# Mutating a minibinder against a tick transposon protein

A tyrosine stands out from a leucine-rich helix, beside an exposed strand, on this target: a transposon protein from *Rhipicephalus* ticks, or possibly one domain of it.

Target sequence: MTARDLDTCFRFVSQATGTMLCTLEWVDYPWLPGVRKWRKKTLVIAALRRAVEKGSSRQVRLDRVAFLYCWLSSLNLLPVWTLFRFTVAVAKAGGYKAAHLVEHMASALKVLGHRTTSTVTEDKTAVYGCILVDDPEPRAPAHVICVCLWCKLPYMAVYAPNEKIHSDLGVLLAAVLDCDPRRQVCGIYDDLDSARTKALYDALLLSHGSKPVERSLREMN

Starting binder: MSRKFSEEELKEIVKEAKKLAEKLGATDGIIYIFDDGSLIIVFYDDDGNITLIIAVDDDDVIIYEF

Structure prediction before any mutation:
């Protein structure tokens, strides 16, 4: 992990509002700064960056960055997500059970020879995973993979901005989805909320098992 | 074919749904009518972003705001 990796992460953290930063108080991690004791958003963000940098080891610092990416995902602050739909067979087998899936993806990357750190967080409706690929080359940037799965929706959204990992990610996704991942793409969305909206919309239509009659509301007067 | 709603009932449902959708910035929408007579109504803004989905099934109405 490089200073450039921290700059990239904190460019997204800087987009958070004061209200968003206050959600960090709901997490009981002793390394997180107290948000309420800082009078300005910029001071909270600087304190948070120092808290990451003060991690006693490379592994601790990676764990803290992975948590921040899960937090950013939950706040809809990461751009460009690819939405995948699980097949009926994979969905029925429970292949999208979220914490297990993130661990499986991280383990599969390790089998491919990558050094990975992973973290999972969850709320009432979704599970957020982050896998950081930090191979031992001292000047190589880390590759970030974020994953979101929604409760009872057979869909997964993936954020993977580093193109160099995409070949190995494709192999990993083929194993997880039990098919060619390109055939399971529902779309690419500017943010996670847009991907969630599509997943929910498609899931609602599919739940009926038949083709509906479509009518434009303009034509109904 | 199975019918739950007359054309007049559909128009009234859409009229009430539009009131909520307009508060959320919606400018257009589509209604989906299924074989069992249940409905899904989708509203979107001028940019094509979905702002509201309403699912109507028997006596249940479920509203999703975005």
């Amino acid at each position: 992990m490089t200073a450039r990796d921290l700059d990239t992460c904190f460019r997204f953290v800087s987009q958070a509002t004061g209200t968003m930063l206050c959600t960090l108080e709901w997490v009981d991690y002793p390394w997180l700064p107290g948000v309420r004791k800082w009078r300005k958003k910029t001071l909270v963000i600087a304190a948070l960056r120092r808290a990451v940098e003060k991690g006693s080891s490379r592994q601790v610092r990676l764990d803290r960055v992975a948590f921040l990416y899960c937090w950013l995902s939950s706040l809809n602050l990461l751009p460009v997500w690819t939405l995948f739909r699980f097949t009926v067979a994979v969905a029925k087998a429970g292949g999208y059970k979220a914490a297990h899936l993130v661990e499986h993806m991280a383990s599969a990357l390790k089998v491919l020879g990558h050094r990975t750190t992973s973290t999972v967080t969850e709320d009432k409706t979704a599970v957020y995973g982050c896998i950081l690929v930090d191979d031992p080359e001292p000047r190589a940037p880390a590759h970030v993979i974020c994953v979101c799965l929604w409760c009872k929706l057979p869909y997964m959204a993936v954020y993977a901005p580093n193109e160099k990992i995409h070949s190995d990610l494709g192999v990993l996704l083929a194993a997880v989805l039990d098919c060619d991942p390109r055939r399971q793409v529902c779309g690419i969305y500017d943010d996670l909320d847009s991907a969630r909206t599509k997943a929910l919309y498609d899931a609602l239509l599919l739940s009926h098992g038949s083709k509906p009659v479509e009518r434009s509301l303009r034509e109904m007067n | 074919m199975s019918r739950k709603f007359s054309e007049e009932e559909l128009k009234e449902i859409v009229k009430e749904a539009k009131k909520l959708a307009e508060k959320l910035g919606a400018t257009d929408g589509i209604i989906y009518i299924f074989d069992d007579g249940s409905l899904i109504i989708v509203f979107y803004d001028d940019d094509g972003n979905i702002t509201l989905i309403i699912a109507v099934d028997d006596d249940d109405v479920i509203i999703y705001e975005f």

The binder's residues run from 1 to 66, and all higher numbers belong to the target. The binder's first strand pairs with target residues Val213 to Leu217, while its sheet covers the helix bearing that tyrosine, Tyr201. All structures and binding changes here are computed predictions, not measurements. Each mutant is made from the running best and compared with it.

## Ile30 to Leu, Ile31 to Gly, Ile33 to Arg, Asp36 to Leu

Is predicted binding gained or reduced with these mutations?

Reduced, and no reliable complex emerges. Ile31 and Ile33 pair their backbones with Arg215 and Val213. Glycine may loosen that strand, and it removes a side chain resting on Arg215 and Leu217, but no mutation is tested alone.

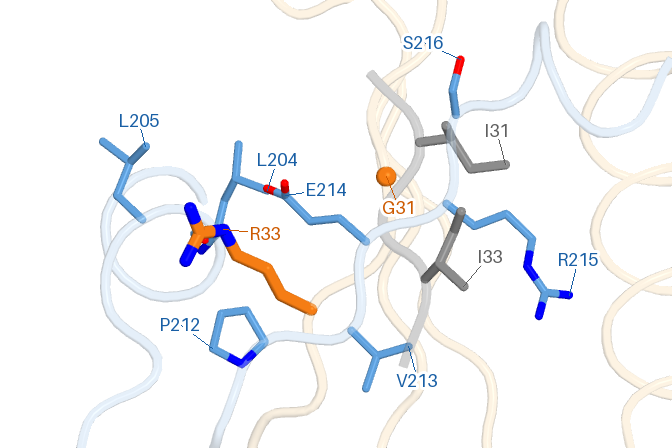
Ile31 to Gly and Ile33 to Arg near Val213 and Arg215, with old side chains gray, new ones orange and target residues blue. The close-ups each come from a single predicted structure, whose polar contacts are dashed; the text counts only contacts that most of the models share.

## Asp28 to Asn, Ile33 to Tyr, Phe43 to Ile, Ile50 to Ala

Would swapping the running best for this mutant improve predicted binding?

No, a setback, with its placement uncertain. Asparagine lacks the charge for Asp28's salt bridge to Arg218, and smaller residues at 43 and 50 may cover Leu217 and Thr197 less well.

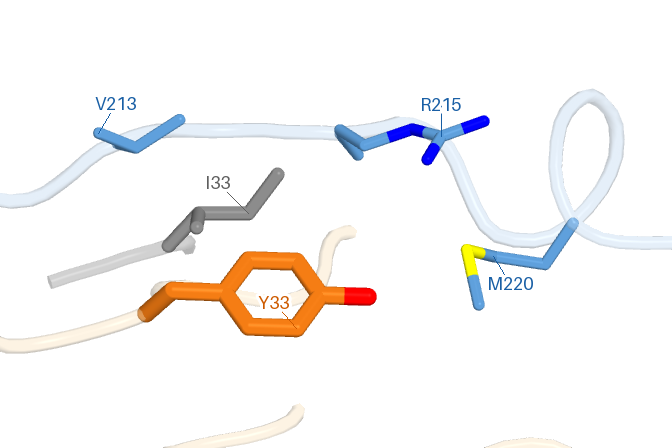
Ile33 to Tyr near Val213, Arg215 and Met220.

## Asp28 to Tyr, Ile30 to Leu, Phe34 to Trp, Val42 to Lys

Is this mutant predicted to improve on the running best?

No, a step backward. Without a trustworthy pose, the reasons are guesses: the charge facing Arg218 goes, tryptophan may crowd Leu205, His208 and Pro212, and lysine brings charge to a nonpolar contact with Tyr201.

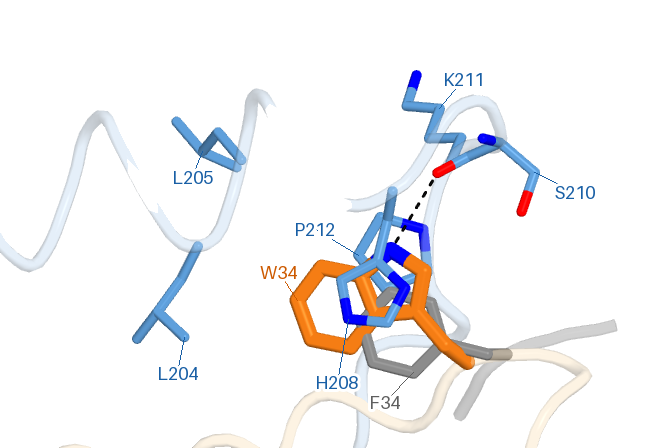
Phe34 to Trp near Leu205, His208 and Pro212.

## Phe34 to His, Ile40 to Leu

Does this pair disrupt the binder's association with the target?

No, predicted association is promoted, and this becomes the running best. His34 keeps phenylalanine's contacts with Leu205, His208 and Pro212 and adds a hydrogen bond to His208. Leu40, on the second strand, still meets Leu204 and Leu205. Elsewhere, Asp35 gains a hydrogen bond to Ser210, while Gly29 loses its backbone bond to Leu217. Either mutation could be responsible.

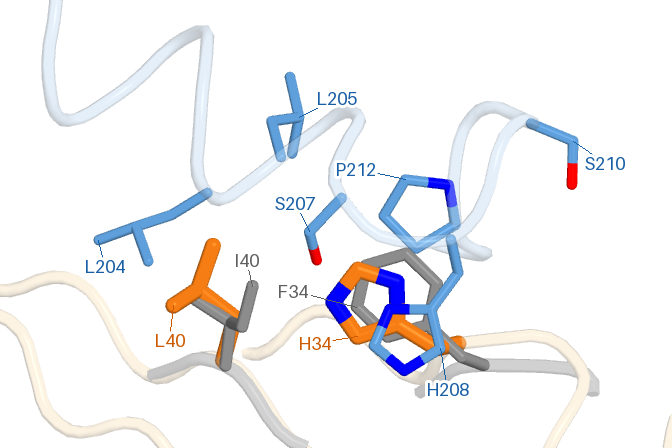
Phe34 to His and Ile40 to Leu near Leu204, Leu205 and His208.

## Gly29 to Val, Ile31 to Tyr

Do these mutations affect how the binder binds?

They seem to: predicted binding weakens greatly, leaving no dependable pose. Both first-strand positions lie by Leu217, where larger side chains may obstruct strand pairing.

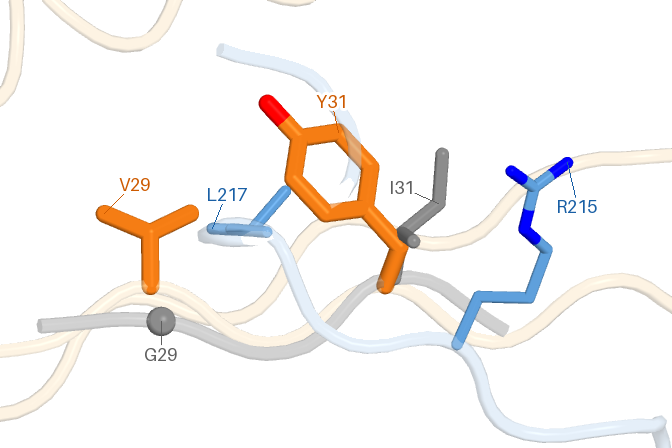
Gly29 to Val and Ile31 to Tyr, laid onto the earlier pose, near Arg215 and Leu217.

## Leu10 to Phe, Asp35 to Asn, Ile41 to Val, Phe66 to His

Is modelled binding gained or reduced with this set?

Sharply reduced, and the binder cannot be placed reliably. In the running best, Leu10 touches Met220, Asp35 bonds to Ser210, and Phe66 covers Thr197 and Leu200. Polar histidine may suit that last patch poorly.

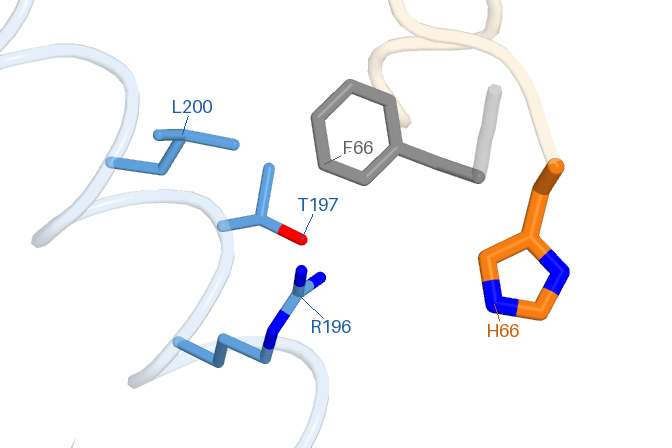
Phe66 to His, laid onto the earlier pose, near Thr197 and Leu200.

## Val14 to Leu, Phe66 to Asn

Would adopting this mutant improve predicted binding?

No, a large setback, with no convincing complex. Phe66 again gives way to a polar residue, suggesting that Leu200 prefers a nonpolar neighbor. Leucine in the binder's helix could also overfill Val14's place against Leu217 and Met220.

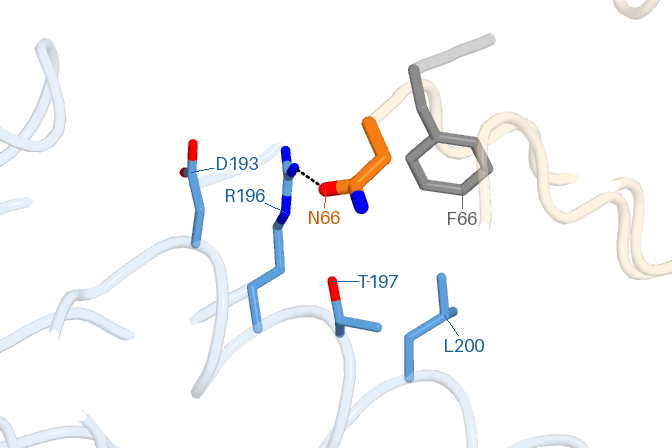
Phe66 to Asn near Thr197 and Leu200.

## Glu7 to Leu, Asp28 to Glu

Is this pair predicted to be an improvement?

No, a long step backward, and the pose is unresolved. Leucine cannot keep Glu7's salt bridge to Arg215. Glutamate at 28 preserves the charge facing Arg218, though its extra length may fit less well.

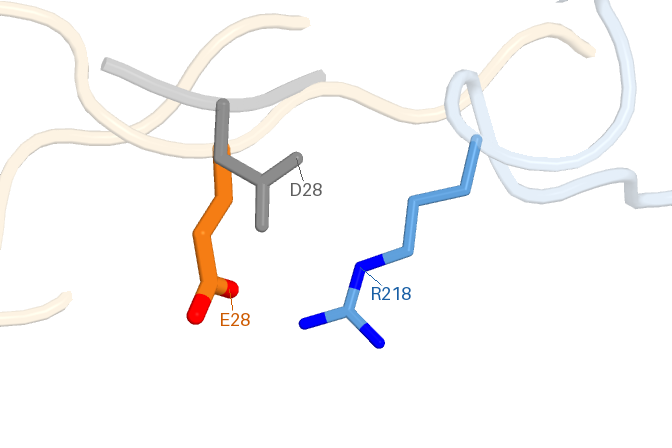
Asp28 to Glu near Arg218.

## Leu10 to Ile, Lys11 to Arg, Glu16 to Leu, Asp57 to Ser

Do these mutations disrupt association?

Yes, modelled association is disrupted. Position 10 still rests on Met220, 11 still grazes it, and 16 and 57 make no lasting target contact. Ile33 loses its packing against Arg215 while Gly29 regains its bond to Leu217, so the contacts offer no clear explanation.

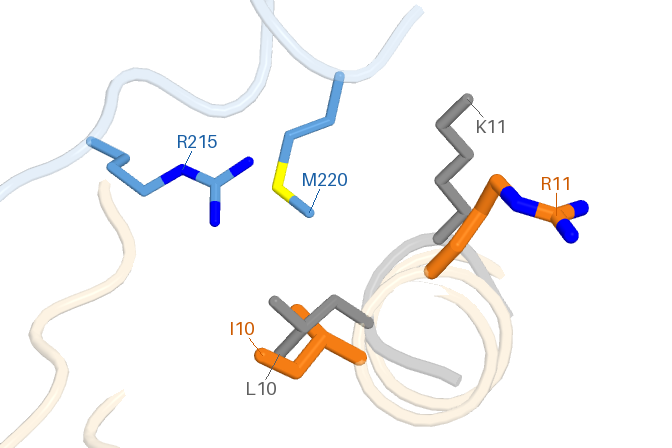
Leu10 to Ile and Lys11 to Arg near Arg215 and Met220.

## Ser38 to Asp, Tyr64 to Phe

Does this pair affect binding?

It seems to: computed binding weakens. Asp38 keeps serine's hydrogen bond to His208, and Phe64, on the fourth strand, still covers Leu200 and Leu204. Lys18 loses a bond to Asn221, but other contacts appear, leaving the cause unclear.

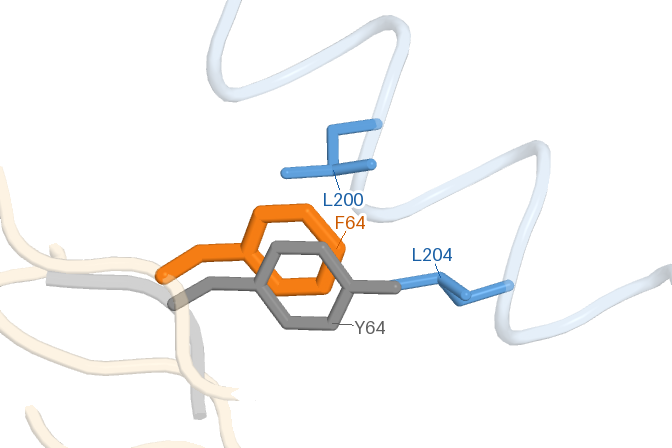
Tyr64 to Phe near Leu200 and Leu204.

## Ile31 to Leu, Tyr32 to His

Is predicted binding gained or reduced with these first-strand mutations?

Gained, and both are carried forward. Leu31 keeps the backbone bond to Arg215 while trading side-chain contact with Leu217 for Met220. His32 retains the hydrogen bond to Tyr201 and now lies against it, as does Leu40. Lys18 also bonds to Leu217's backbone. The smaller ring may let the sheet settle closer, though Leu31 could contribute.

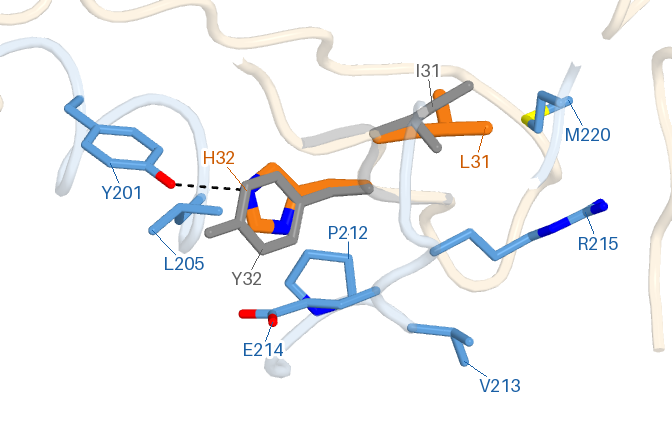
Ile31 to Leu and Tyr32 to His near Tyr201, Arg215 and Met220.

## Leu10 to Ile, Leu40 to Ile

Would switching to this mutant improve expected binding?

No, a setback. Position 10 remains peripheral. Ile40 holds Leu204 and Leu205 but loses Tyr201, and Ser38 loses its bond to His208. Leucine, branching farther from the backbone, may fit here better.

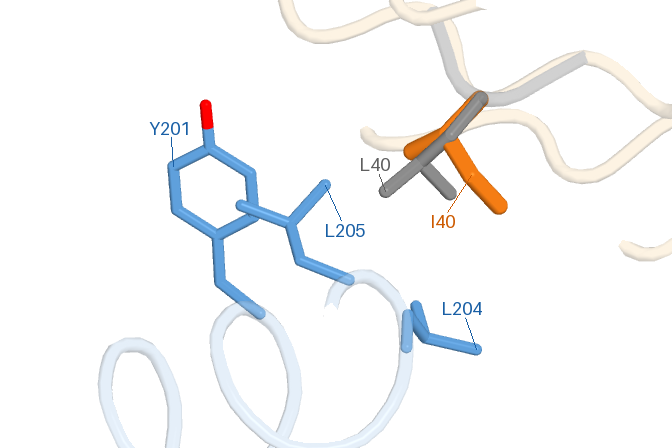
Leu40 to Ile near Tyr201, Leu204 and Leu205.

## Leu10 to Ile, His34 to Phe

Is this mutant predicted to improve on the running best?

No, it is roughly equal and is not kept. Ile10 only brushes Met220. Phe34 meets the same residues as histidine without the hydrogen bond to His208, which suggests that bond is dispensable.

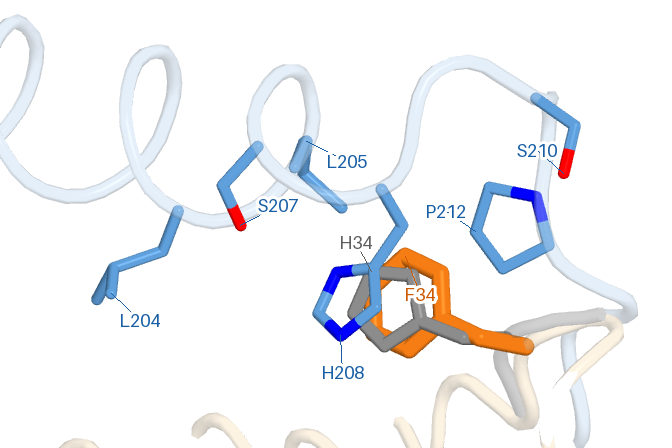
His34 to Phe near Leu205, His208 and Pro212.

## Thr27 to Val, His34 to Phe, Ile53 to Met, Ala55 to Asp

Does this set disrupt association?

No, predicted association is promoted, giving a new running best. On the third strand, the longer Met53 reaches Leu200 and Leu204 as well as Tyr201. Asp55 hydrogen-bonds to His208, perhaps replacing the bond His34 supplied. Position 27 stays clear of the target. The third-strand mutations are plausible causes, but neither is isolated.

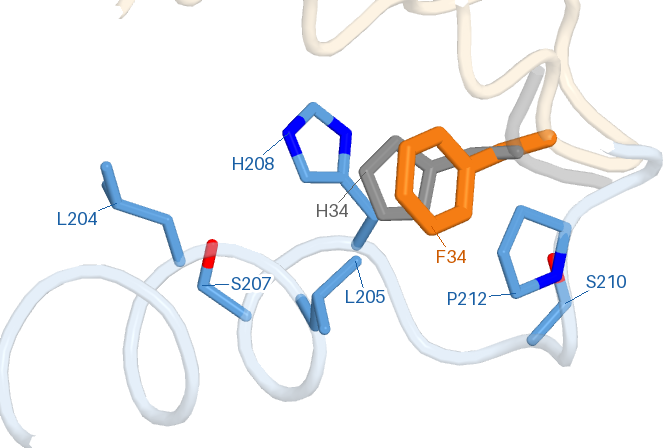
His34 to Phe near Leu205, His208 and Ser210.

## Phe34 to Asn, Asp55 to Leu

Do these mutations affect binding?

They seem to: modelled binding weakens severely. Asn34 touches His208 but loses Leu205 and Pro212, and His32 also leaves Pro212. Leu55 meets His208 without a hydrogen bond. Both the missing ring and the missing polar partner may matter.

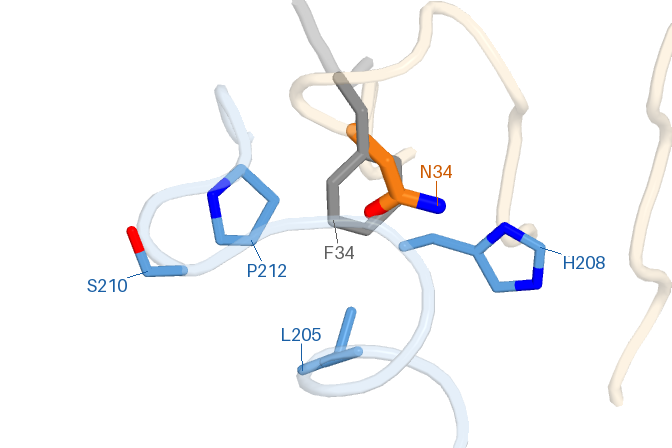
Phe34 to Asn near Leu205, His208 and Pro212.

## His32 to Phe, Ile50 to Lys

Is computed binding gained or reduced with this pair?

Reduced. Phe32 keeps histidine's neighbors but cannot hydrogen-bond to Tyr201, and Leu40 slips off that tyrosine. Lys50, in a loop, still contacts Thr197 and Tyr201, although its charge may be costly there.

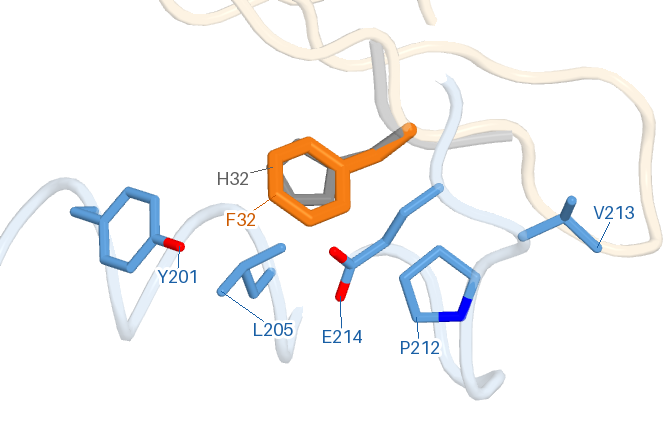
His32 to Phe near Tyr201, Leu205 and Pro212.

## Leu10 to Met, Ile30 to Val, Leu31 to Thr, Leu40 to Tyr

Would swapping in this mutant improve predicted binding?

No, a major setback, with no credible placement. Tyrosine may be too bulky for Leu40's space among Tyr201, Leu204 and Leu205. Shorter residues at 30 and 31 may also lose touch with Glu214 and Met220.

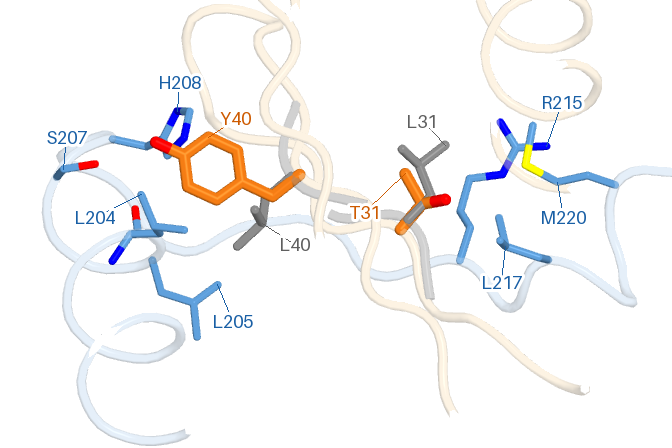
Leu31 to Thr and Leu40 to Tyr, laid onto the earlier pose, near Leu204, Leu205 and Met220.

## Leu10 to Ile, Ser38 to Ala

Is this pair predicted to be an improvement?

No, a step backward. Ala38 touches His208 but lacks serine's hydrogen-bonding hydroxyl. That is the likelier cause, since Ile10 stays at the fringe and also occurs in a roughly neutral mutant.

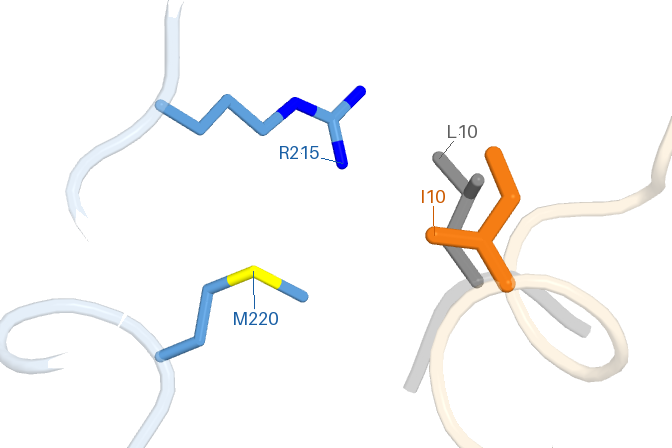
Leu10 to Ile near Arg215 and Met220.

## What does this target want from a binder?

The best design carries Thr27 to Val, Ile31 to Leu, Tyr32 to His, Ile40 to Leu, Ile53 to Met and Ala55 to Asp. Its interface is confidently modelled, and its predicted binding is far better than the starting binder's.

Final sequence: MSRKFSEEELKEIVKEAKKLAEKLGAVDGILHIFDDGSLLIVFYDDDGNITLMIDVDDDDVIIYEF

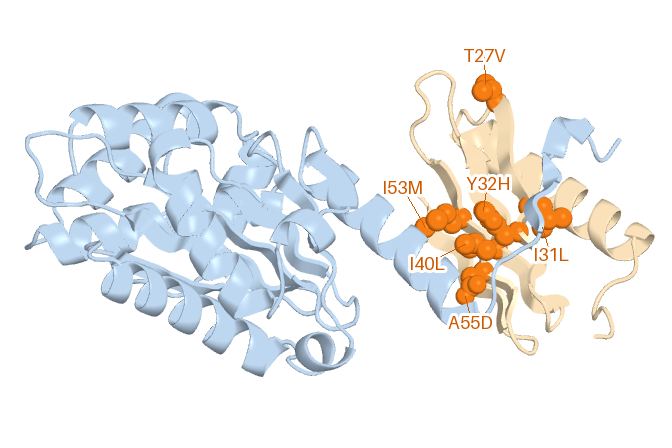
The final complex, with the target pale blue, the binder pale orange and side chains that differ from the start as orange spheres.

The predictions favor a strand that pairs with the target's through Gly29, Leu31 and Ile33, with acidic residues at 7 and 28 facing Arg215 and Arg218. Against the target's helix, they favor nonpolar side chains: leucine at 40, methionine at 53 and phenylalanine at 66. Position 32 suits a ring that can hydrogen-bond to Tyr201, and position 34 takes either phenylalanine or histidine. Ser38 and Asp55 give His208 polar partners.

Because the mutations come in groups, these preferences are inferences. The predictions argue against crowding positions 29, 31 and 40, shrinking 31 or 34, putting polar residues at 66 or lysine at 42 or 50, and removing the salt bridges.